The surface this nanobody covers is built mainly from two helical stretches of its target, tartrate dehydrogenase decarboxylase from Dothideomycetes. One carries a cluster of acidic side chains beside a pair of leucines, and the other mixes charged residues with a nonpolar patch.

The target sequence is: MPRAPTHMIEVIGEPNRSASIRMSNYNGSAKSSEKKGDVPQDDVRELMSLVSSLRGFPSHPSKDVYGLDTKISLNTMEIQWSNEEDDAAMQGGELAGEQKDEFKRIVESVEALGRQFARQDSAV

The starting nanobody is: QVQLVESGGGLVQAEGSLRLSCLVSGDVRRILLMGWYRQAPGKQREFVARIFFDGSTKYADSVRGRFTISKDNSKKTLYLQMGSLQPEDTAVYYCRLESSGNYWGQGTQVTVSS

Here is the predicted structure of the unmutated complex.
């Protein structure tokens, strides 16, 4: 089994509407805490613009090609992408520096959205 | 439709300070993140600092502790306070709107003399 995450952030909604956001922490396989909230429509629109660049970025099912020990799973009407997918984007070489930086910017932006908007404790 | 205009560059002696400004104008509704980059002669452009909409910041290791990024949302202005400047900080500094449309300013020259 792949390792369970220690921390997860989920943003669920539609591009032109507000979205729900959840931040979860795990102790082993068990969820130990969760916070939730809503991301305003304007912030959702900006996040969607930012993540659209991930289309066609390299992925690898087991190698941490972005170097952040972080998984992104993106699923919209237009884009289904994950950095842990198999194959067509798999490579033996290095990523372009701009792609690593873009991935990092997306991770950090989602973390910022979580800090700002996922503030309400919810039952685990 | 979006313009970024840097200012505040110039010639300064080592250990000196400068404050760069970047004015954002045009049709920008929401900014998730902005940053500063620099390019020294003969080198690739490198990341310097980044600020997110919630005020959190990230820095390149080479400038951590010496540079401070900040913003003033009411003035639509991004700042870079540079302290303890060294000759290796000599570069053209660019501001960048990193979320909506990926815009760059024209750059402002910073020259640090020993």
């Amino acid at each position: 089994m792949p390792r369970a995450p220690t921390h997860m952030i989920e943003v669920i909604g539609e591009p032109n509407r507000s979205a729900s956001i959840r931040m979860s922490n795990y102790n082993g396989s068990a969820k130990s805490s969760e916070k939730k909230g809503d991301v305003p429509q304007d912030d959702v629109r900006e996040l969607m613009s930012l993540v659209s660049s991930l289309r066609g970025f390299p992925s690898h099912p087991s190698k941490d090609v972005y170097g952040l020990d972080t998984k992104i799973s993106l699923n919209t009407m237009e884009i289904q992408w994950s950095n842990e997918e198999d194959d067509a984007a798999m490579q033996g070489g290095e990523l372009a520096g701009e792609q690593k930086d873009e991935f990092k910017r997306i991770v950090e932006s989602v973390e910022a959205l979580g800090r700002q908007f996922a503030r309400q404790d919810s039952a685990v | 439709q979006v313009q970024l205009v840097e200012s505040g560059g110039g010639l300064v002696q080592a250990e000196g300070s400068l404050r760069l400004s970047c004015l954002v104008s045009g049709d920008v509704r929401r900014i998730l993140l902005m940053g500063w980059y620099r390019q020294a002669p003969g080198k690739q452009r490198e990341f310097v600092a980044r600020i997110f909409f919630d005020g959190s910041t990230k820095y390149a290791d080479s400038v951590r502790g010496r540079f401070t990024i900040s913003k003033d949302n009411s003035k639509k202005t991004l700042y870079l306070q540079m302290g303890s400047l060294q000759p290796e900080d000599t570069a053209v500094y660019y501001c960048r709107l990193e979320s909506s449309g990926n815009y760059w300013g024209q750059g402002t020259q910073v020259t640090v003399s020993s």

We number each chain sequentially, without an antibody numbering scheme. At the outset, the nanobody's CDR1 lies mostly against target D42, D43, E46 and L47, its CDR2 runs along target R105 to F117, and its CDR3 reaches both stretches.

All structures here are computed, and so is every verdict on whether binding rises, falls or holds. Each mutant is built on the best design so far, the incumbent, and compared with it. Mutated residues always belong to the nanobody, and the partners they touch belong to the target.

## Mutant 1: R96P

We begin in CDR3, where R96 forms salt bridges with target E98 and D101 and sits near the like charge of R105. Proline here is predicted to diminish binding sharply, and no reliable complex emerges. It cannot form those bridges and may also distort the base of the loop.

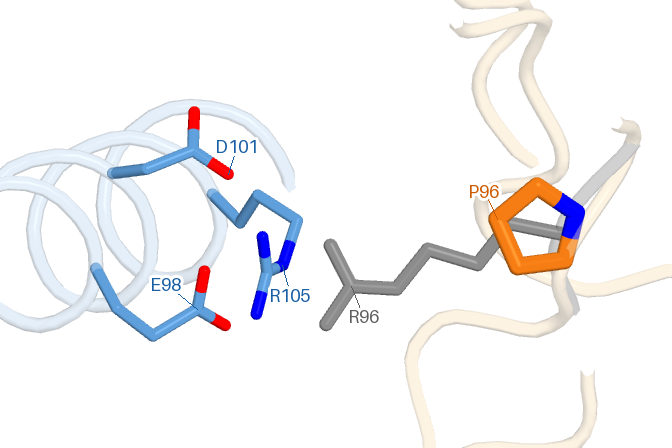
R96P is overlaid on the earlier pose near target E98, D101 and R105, with the old side chain gray, the new one orange and target residues blue. Only one of the repeated predictions is pictured each time, with dashes for its possible hydrogen bonds; the text goes by what most predictions agree on, which may be fewer bonds.

## Mutant 2: L32Y, S56A, S99V

L32 in CDR1 rests against E46 and L47, S56 in CDR2 hydrogen-bonds to R115, and S99 in CDR3 grazes E46 and L50. The mutant ranks far worse, with its position on the target uncertain. Two small hydroxyl side chains disappear while a bulky one arrives, and we cannot separate their effects.

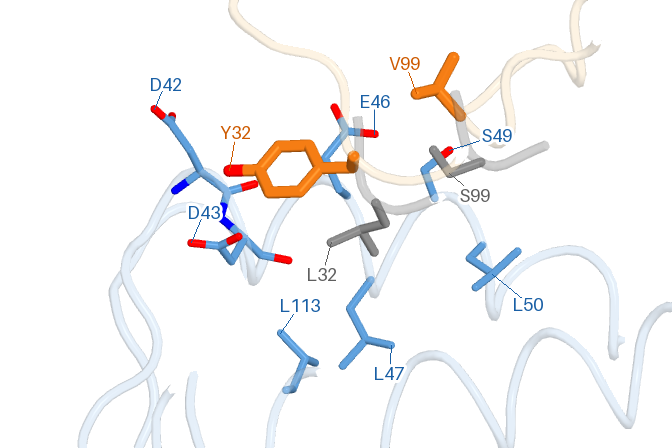
L32Y and S99V are shown with target D43, E46, L47 and L50.

## Mutant 3: R29P

R29 in CDR1 lies against D42 and forms a salt bridge with it, but is also close to the positive R45. With proline, predicted binding is improved, and this becomes the incumbent.

P29 only brushes D42. Elsewhere some contacts go, including the bridge from nanobody R50 to target D101, while L32 gains D43, L33 gains L50 and F53 gains E46. A reseated loop, or relief from repulsion by R45, may outweigh the lost bridges.

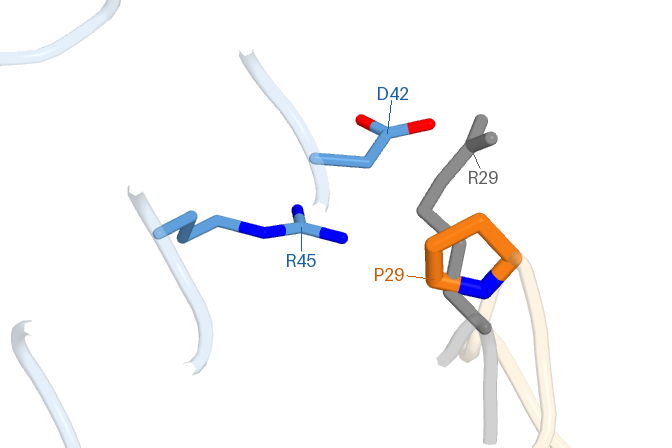
R29P is shown beside target D42 and R45.

## Mutant 4: P29N, G101Q

P29 has just that light touch on D42, and G101 in CDR3 makes a backbone hydrogen bond to S49. This pair ranks better, and we carry both mutations forward.

N29 lies against D42 and hydrogen-bonds to it, while Q101 just reaches S53. Nanobody L33 adds a backbone hydrogen bond to E46, and S99 settles against L50. A neutral amide plausibly suits a spot between opposite charges, although either mutation could be responsible.

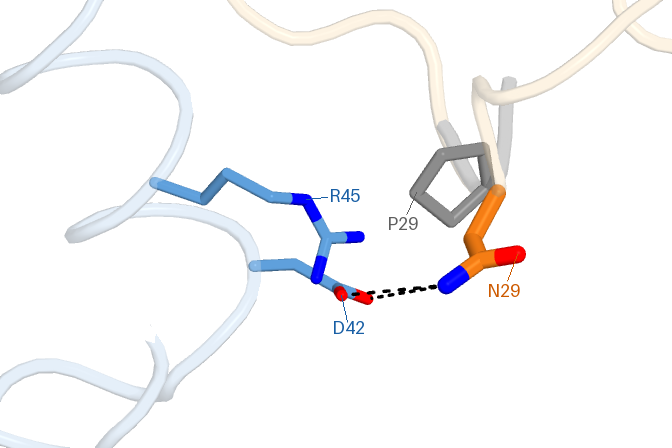
P29N is shown beside target D42 and R45.

## Mutant 5: S99D

S99 is now closely engaged: it hydrogen-bonds to E46, nestles against E46 and L50, and makes backbone hydrogen bonds to S49 and L50. The aspartate mutant is expected to be a much weaker binder and finds no convincing pose. Placing a carboxylate beside E46 probably turns a hydrogen bond into repulsion.

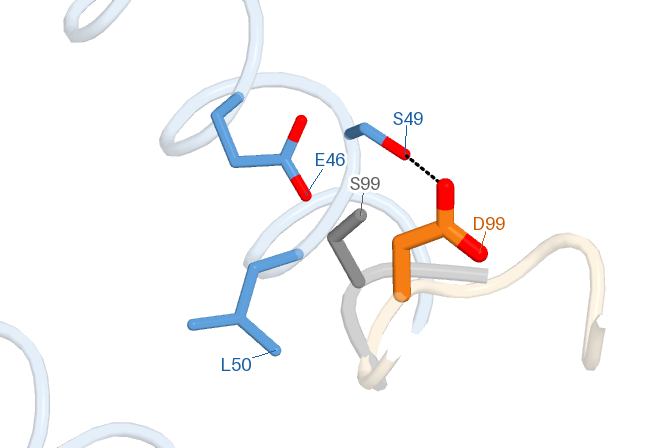
S99D is shown with target E46, S49 and L50.

## Mutant 6: N29R

Here the asparagine that hydrogen-bonds to D42 returns to the original arginine. Predicted binding is greatly reduced, and the nanobody cannot be placed reliably. Nearby R45 may disfavor arginine in this setting, but the starting design accommodated it, so charge alone is an incomplete explanation.

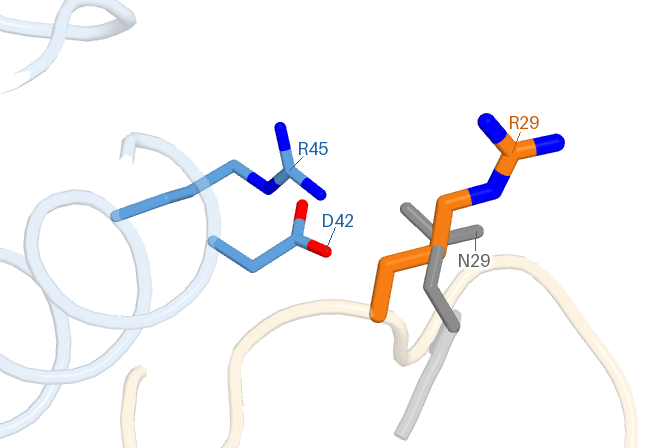
N29R is overlaid on the earlier pose beside target D42 and R45.

## Mutant 7: F53I

F53 in CDR2 spans both helical stretches, touching D43, E46, S109 and L113. Isoleucine ranks far worse.

I53 contacts D43, A112 and L113. Meanwhile N29 loses its hydrogen bond to D42, and L32 leaves D42 and D43 and meets L113. With these neighbors, the smaller side chain seems to shift CDR1 away from the acidic cluster.

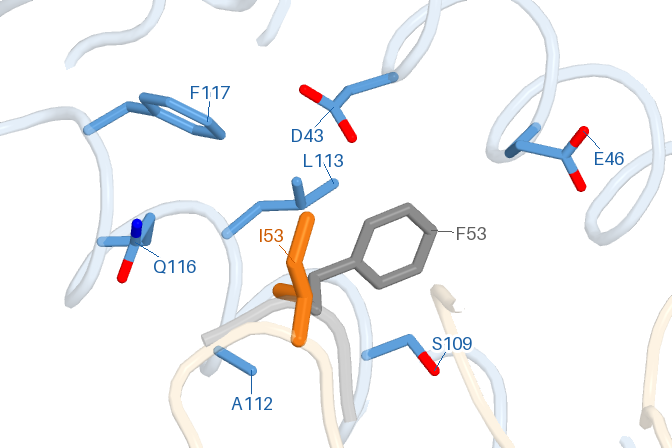
F53I is shown with target D43, E46, S109, A112 and L113.

## Mutant 8: R30K, L32K, F53L

In CDR1, R30 forms salt bridges with D42 and D43, and L32 lies against both and E46. F53 spans the helices. Together, these mutations are predicted to diminish binding severely, leaving no dependable pose. Lysines might seem a match for an acidic surface, but charge evidently cannot make up for whatever fit is lost.

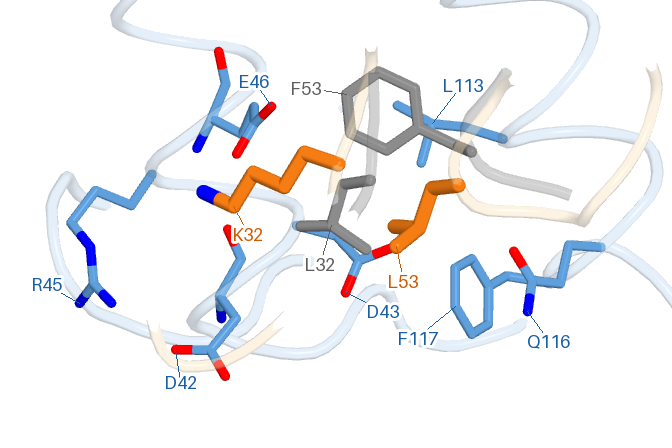
F53L and L32K are overlaid on the earlier pose near target D42, D43, E46 and L113.

## Mutant 9: L33N, F53Y

L33 in CDR1 leans on L50 and bonds to E46 through its backbone, while F53 reaches L113 among its partners. We expect a far weaker binder, and the complex is poorly defined. Both mutations bring polar groups toward target leucines, which may be the cost.

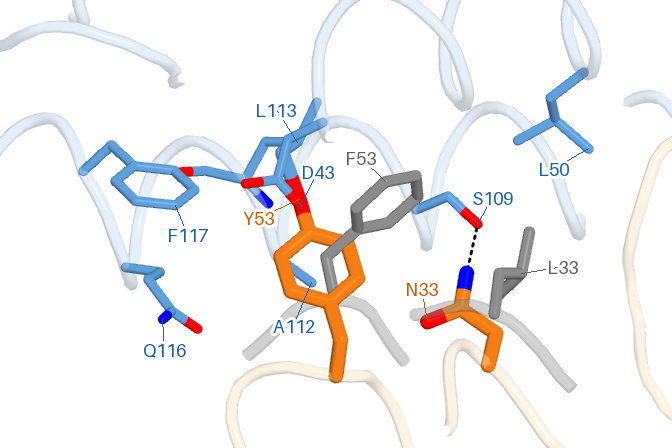
F53Y and L33N are shown with target D43, L50, A112 and L113.

## Mutant 10: S99Y

We return to the serine held against E46, S49 and L50. Tyrosine ranks much worse, with no trustworthy pose. It keeps a hydroxyl, but on a large ring that probably cannot fit where the backbone approaches so closely.

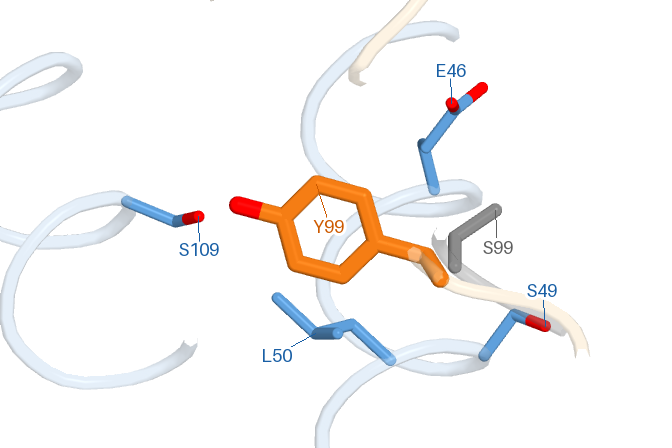
S99Y is overlaid on the earlier pose near target E46, S49 and L50.

## Mutant 11: N29R, L32F, L33I

All three sit in CDR1: N29 bonds to D42, L32 touches D42, D43 and E46, and L33 meets E46 and L50. Predicted binding is essentially unchanged, so the incumbent stays.

R29 has no stable partner, F32 reaches D43, E46, L50 and L113, and I33 touches R105. Nanobody F53 shifts from D43 and E46 toward A112 and Q116. Since N29R alone was so costly, the other mutations apparently compensate, perhaps through the new ring's contact with both helices.

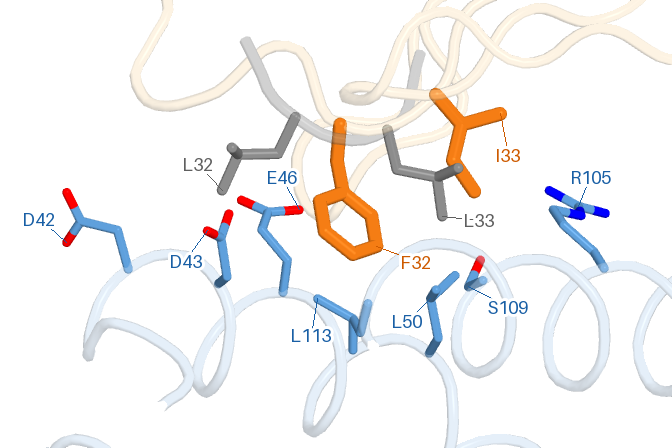
L32F and L33I are shown with target D43, E46, L50, R105 and L113.

## Mutant 12: F52L, D54L, S99N

In CDR2, F52 lies on E108 and S109, and D54 touches A112 and Q116 while forming a salt bridge with R115. S99 holds E46, S49 and L50. Predicted binding drops steeply, and no clear pose remains. The lost ring, the lost charge or crowding at position 99 could each contribute.

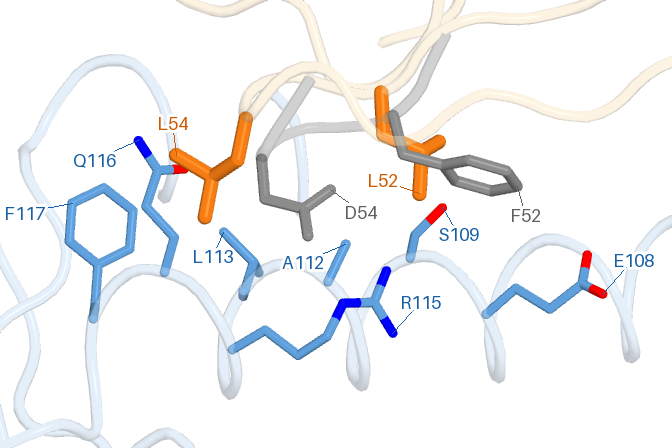
D54L and F52L are overlaid on the earlier pose near target E108, S109, A112 and R115.

## Mutant 13: F53Q

Now the ring lying across D43, E46, S109 and L113 becomes an amide. The mutant ranks far below the incumbent.

Q53 hydrogen-bonds to E46 and S109 and still touches L113. However, nanobody R30 and L32 lose their contacts with D42, and S99 loses its backbone bond to L50. New hydrogen bonds appear to be a poor trade for nonpolar packing here.

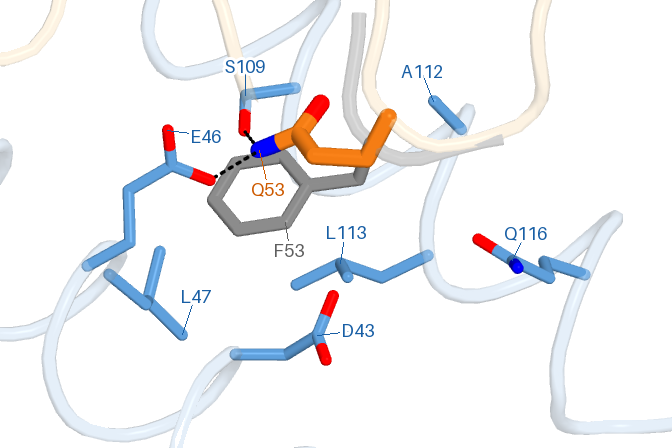
F53Q is shown with target E46, S109 and L113.

## Mutant 14: D54K, S99M

D54 pairs with R115, and S99 hydrogen-bonds to E46. This combination is predicted to diminish binding greatly and yields no reliable complex. Lysine would face a like charge, and methionine brings bulk without a hydroxyl, so either could be at fault.

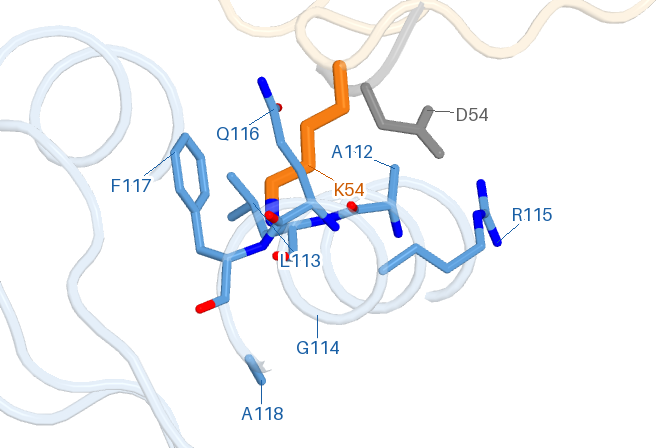
D54K is overlaid on the earlier pose near target A112, R115 and Q116.

## Mutant 15: L33F, Q101G

L33 contacts E46 and L50, while Q101 only skims S53. The result is expected to be a much weaker binder, with an uncertain pose. A ring may crowd L50, or glycine may loosen CDR3; the pair does not tell us which.

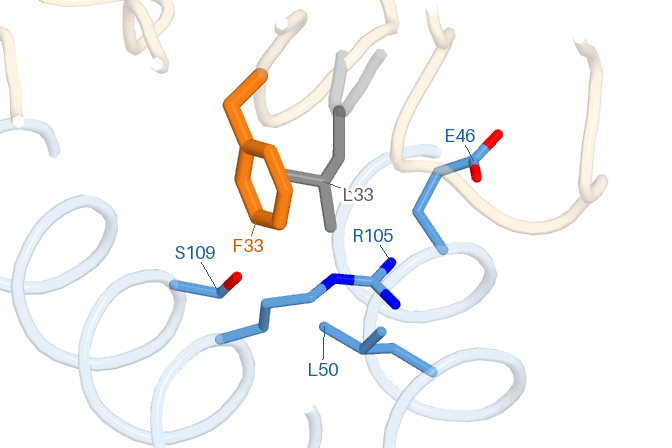
L33F is shown with target E46, L50, R105 and S109.

## Mutant 16: L32F, D54N

L32 sits against the acidic cluster, and D54 bridges to R115. Predicted binding is strongly reduced, and no firm pose is found. Because F32 was tolerated in mutant 11, suspicion falls on neutralizing position 54, though the ring has different neighbors here.

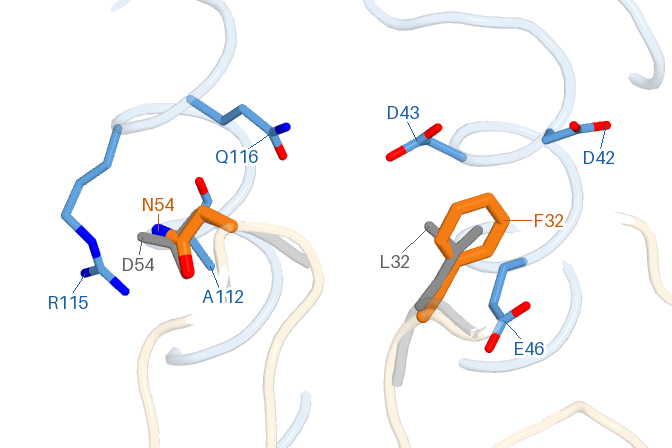
D54N and L32F are overlaid on the earlier pose near target D43, E46 and R115.

## Mutant 17: R50F, F53A, D54N

These are all in CDR2. R50 lies against R105 despite their like charges, F53 spans the helices, and D54 pairs with R115. The mutant ranks far worse and lacks a credible pose. Any relief from repulsion is probably overwhelmed by the lost packing and salt bridge.

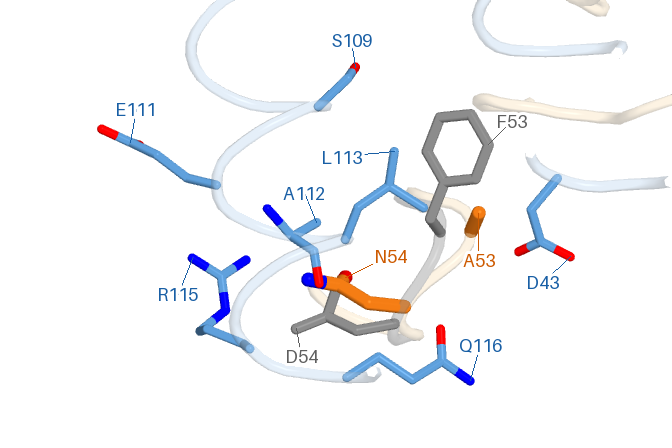
F53A and D54N are overlaid on the earlier pose near target D43, A112, L113 and R115.

## Mutant 18: N29R, L32F, F53I

N29 bonds to D42, L32 touches D42, D43 and E46, and F53 contacts D43, E46, S109 and L113. This combination is predicted to boost binding, and it becomes the incumbent.

R29 forms a salt bridge with D42, which nanobody R30 gives up. F32 packs against D43, E46, L47 and L113, and I53 against D43, A112, L113 and F117. Remember that N29R and F53I each ranked far worse alone. A plausible reading is that the larger residue at 32 and the smaller one at 53 fit together, covering the nonpolar patch between them.

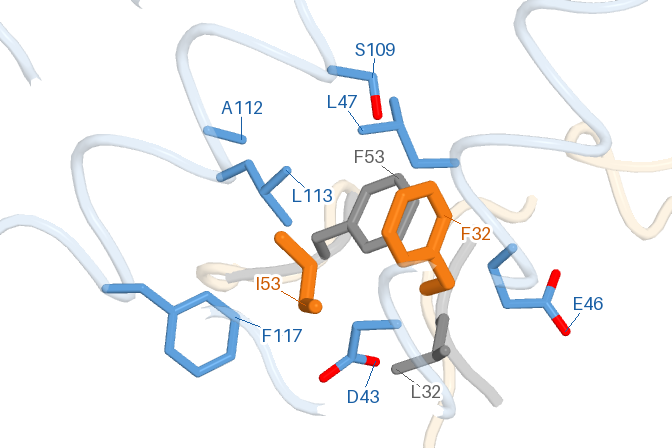
F53I and L32F are shown with target D43, E46, L47, A112, L113 and F117.

## Mutant 19: R29L, L33Q, D54T

R29 bridges to D42, L33 rests on L50, and D54 bridges to R115 while touching A112 and Q116. Predicted binding falls far, without a dependable pose, and the incumbent stays. Removing two salt bridges and making a nonpolar contact polar could all contribute.

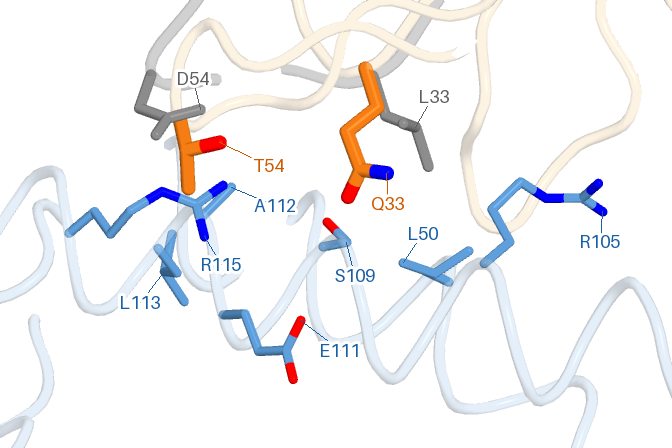
D54T and L33Q are overlaid on the earlier pose near target L50, A112 and R115.

## What the target wants

The best design overall is mutant 18, which ranks far better than the start and has a confidently predicted interface. Its net mutations are L32F, F53I and G101Q, with position 29 back at arginine.

Its sequence is: QVQLVESGGGLVQAEGSLRLSCLVSGDVRRIFLMGWYRQAPGKQREFVARIFIDGSTKYADSVRGRFTISKDNSKKTLYLQMGSLQPEDTAVYYCRLESSQNYWGQGTQVTVSS

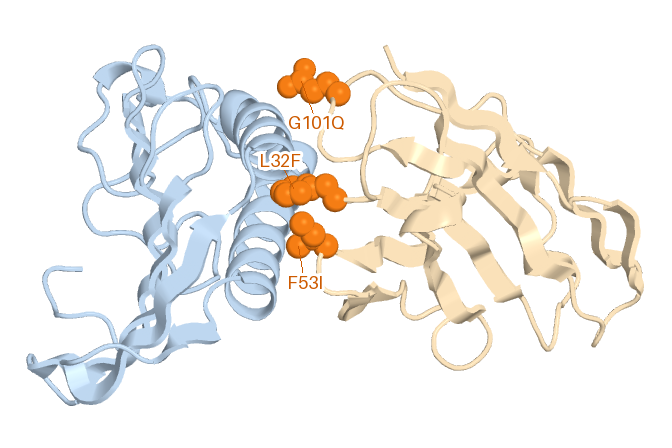
The final complex shows the target in pale blue and the nanobody in pale orange, with side chains that differ from the start as orange spheres.

The predictions favor a nonpolar center: nanobody F32 and I53 together over target L47, L113 and F117, with L33 on L50 and F52 along E108 to A112. Treat positions 32 and 53 as a pair, because isoleucine at 53 did well only in a combination that included F32.

Around that center, the favored design matches charges. Nanobody R29 and R30 meet target D42 and D43, nanobody D54 meets R115, K58 meets E108, and nanobody E98 meets R105. Position 29 depends on context, and designs with proline or asparagine there also advanced. Every mutant that replaced D54 ranked far worse, though each carried other mutations.

Finally, the predictions favor a small serine at 99, bonded to target E46, S49 and L50. They argue against bulk or negative charge there, against proline at 96, and against polar side chains at 53 and probably 33.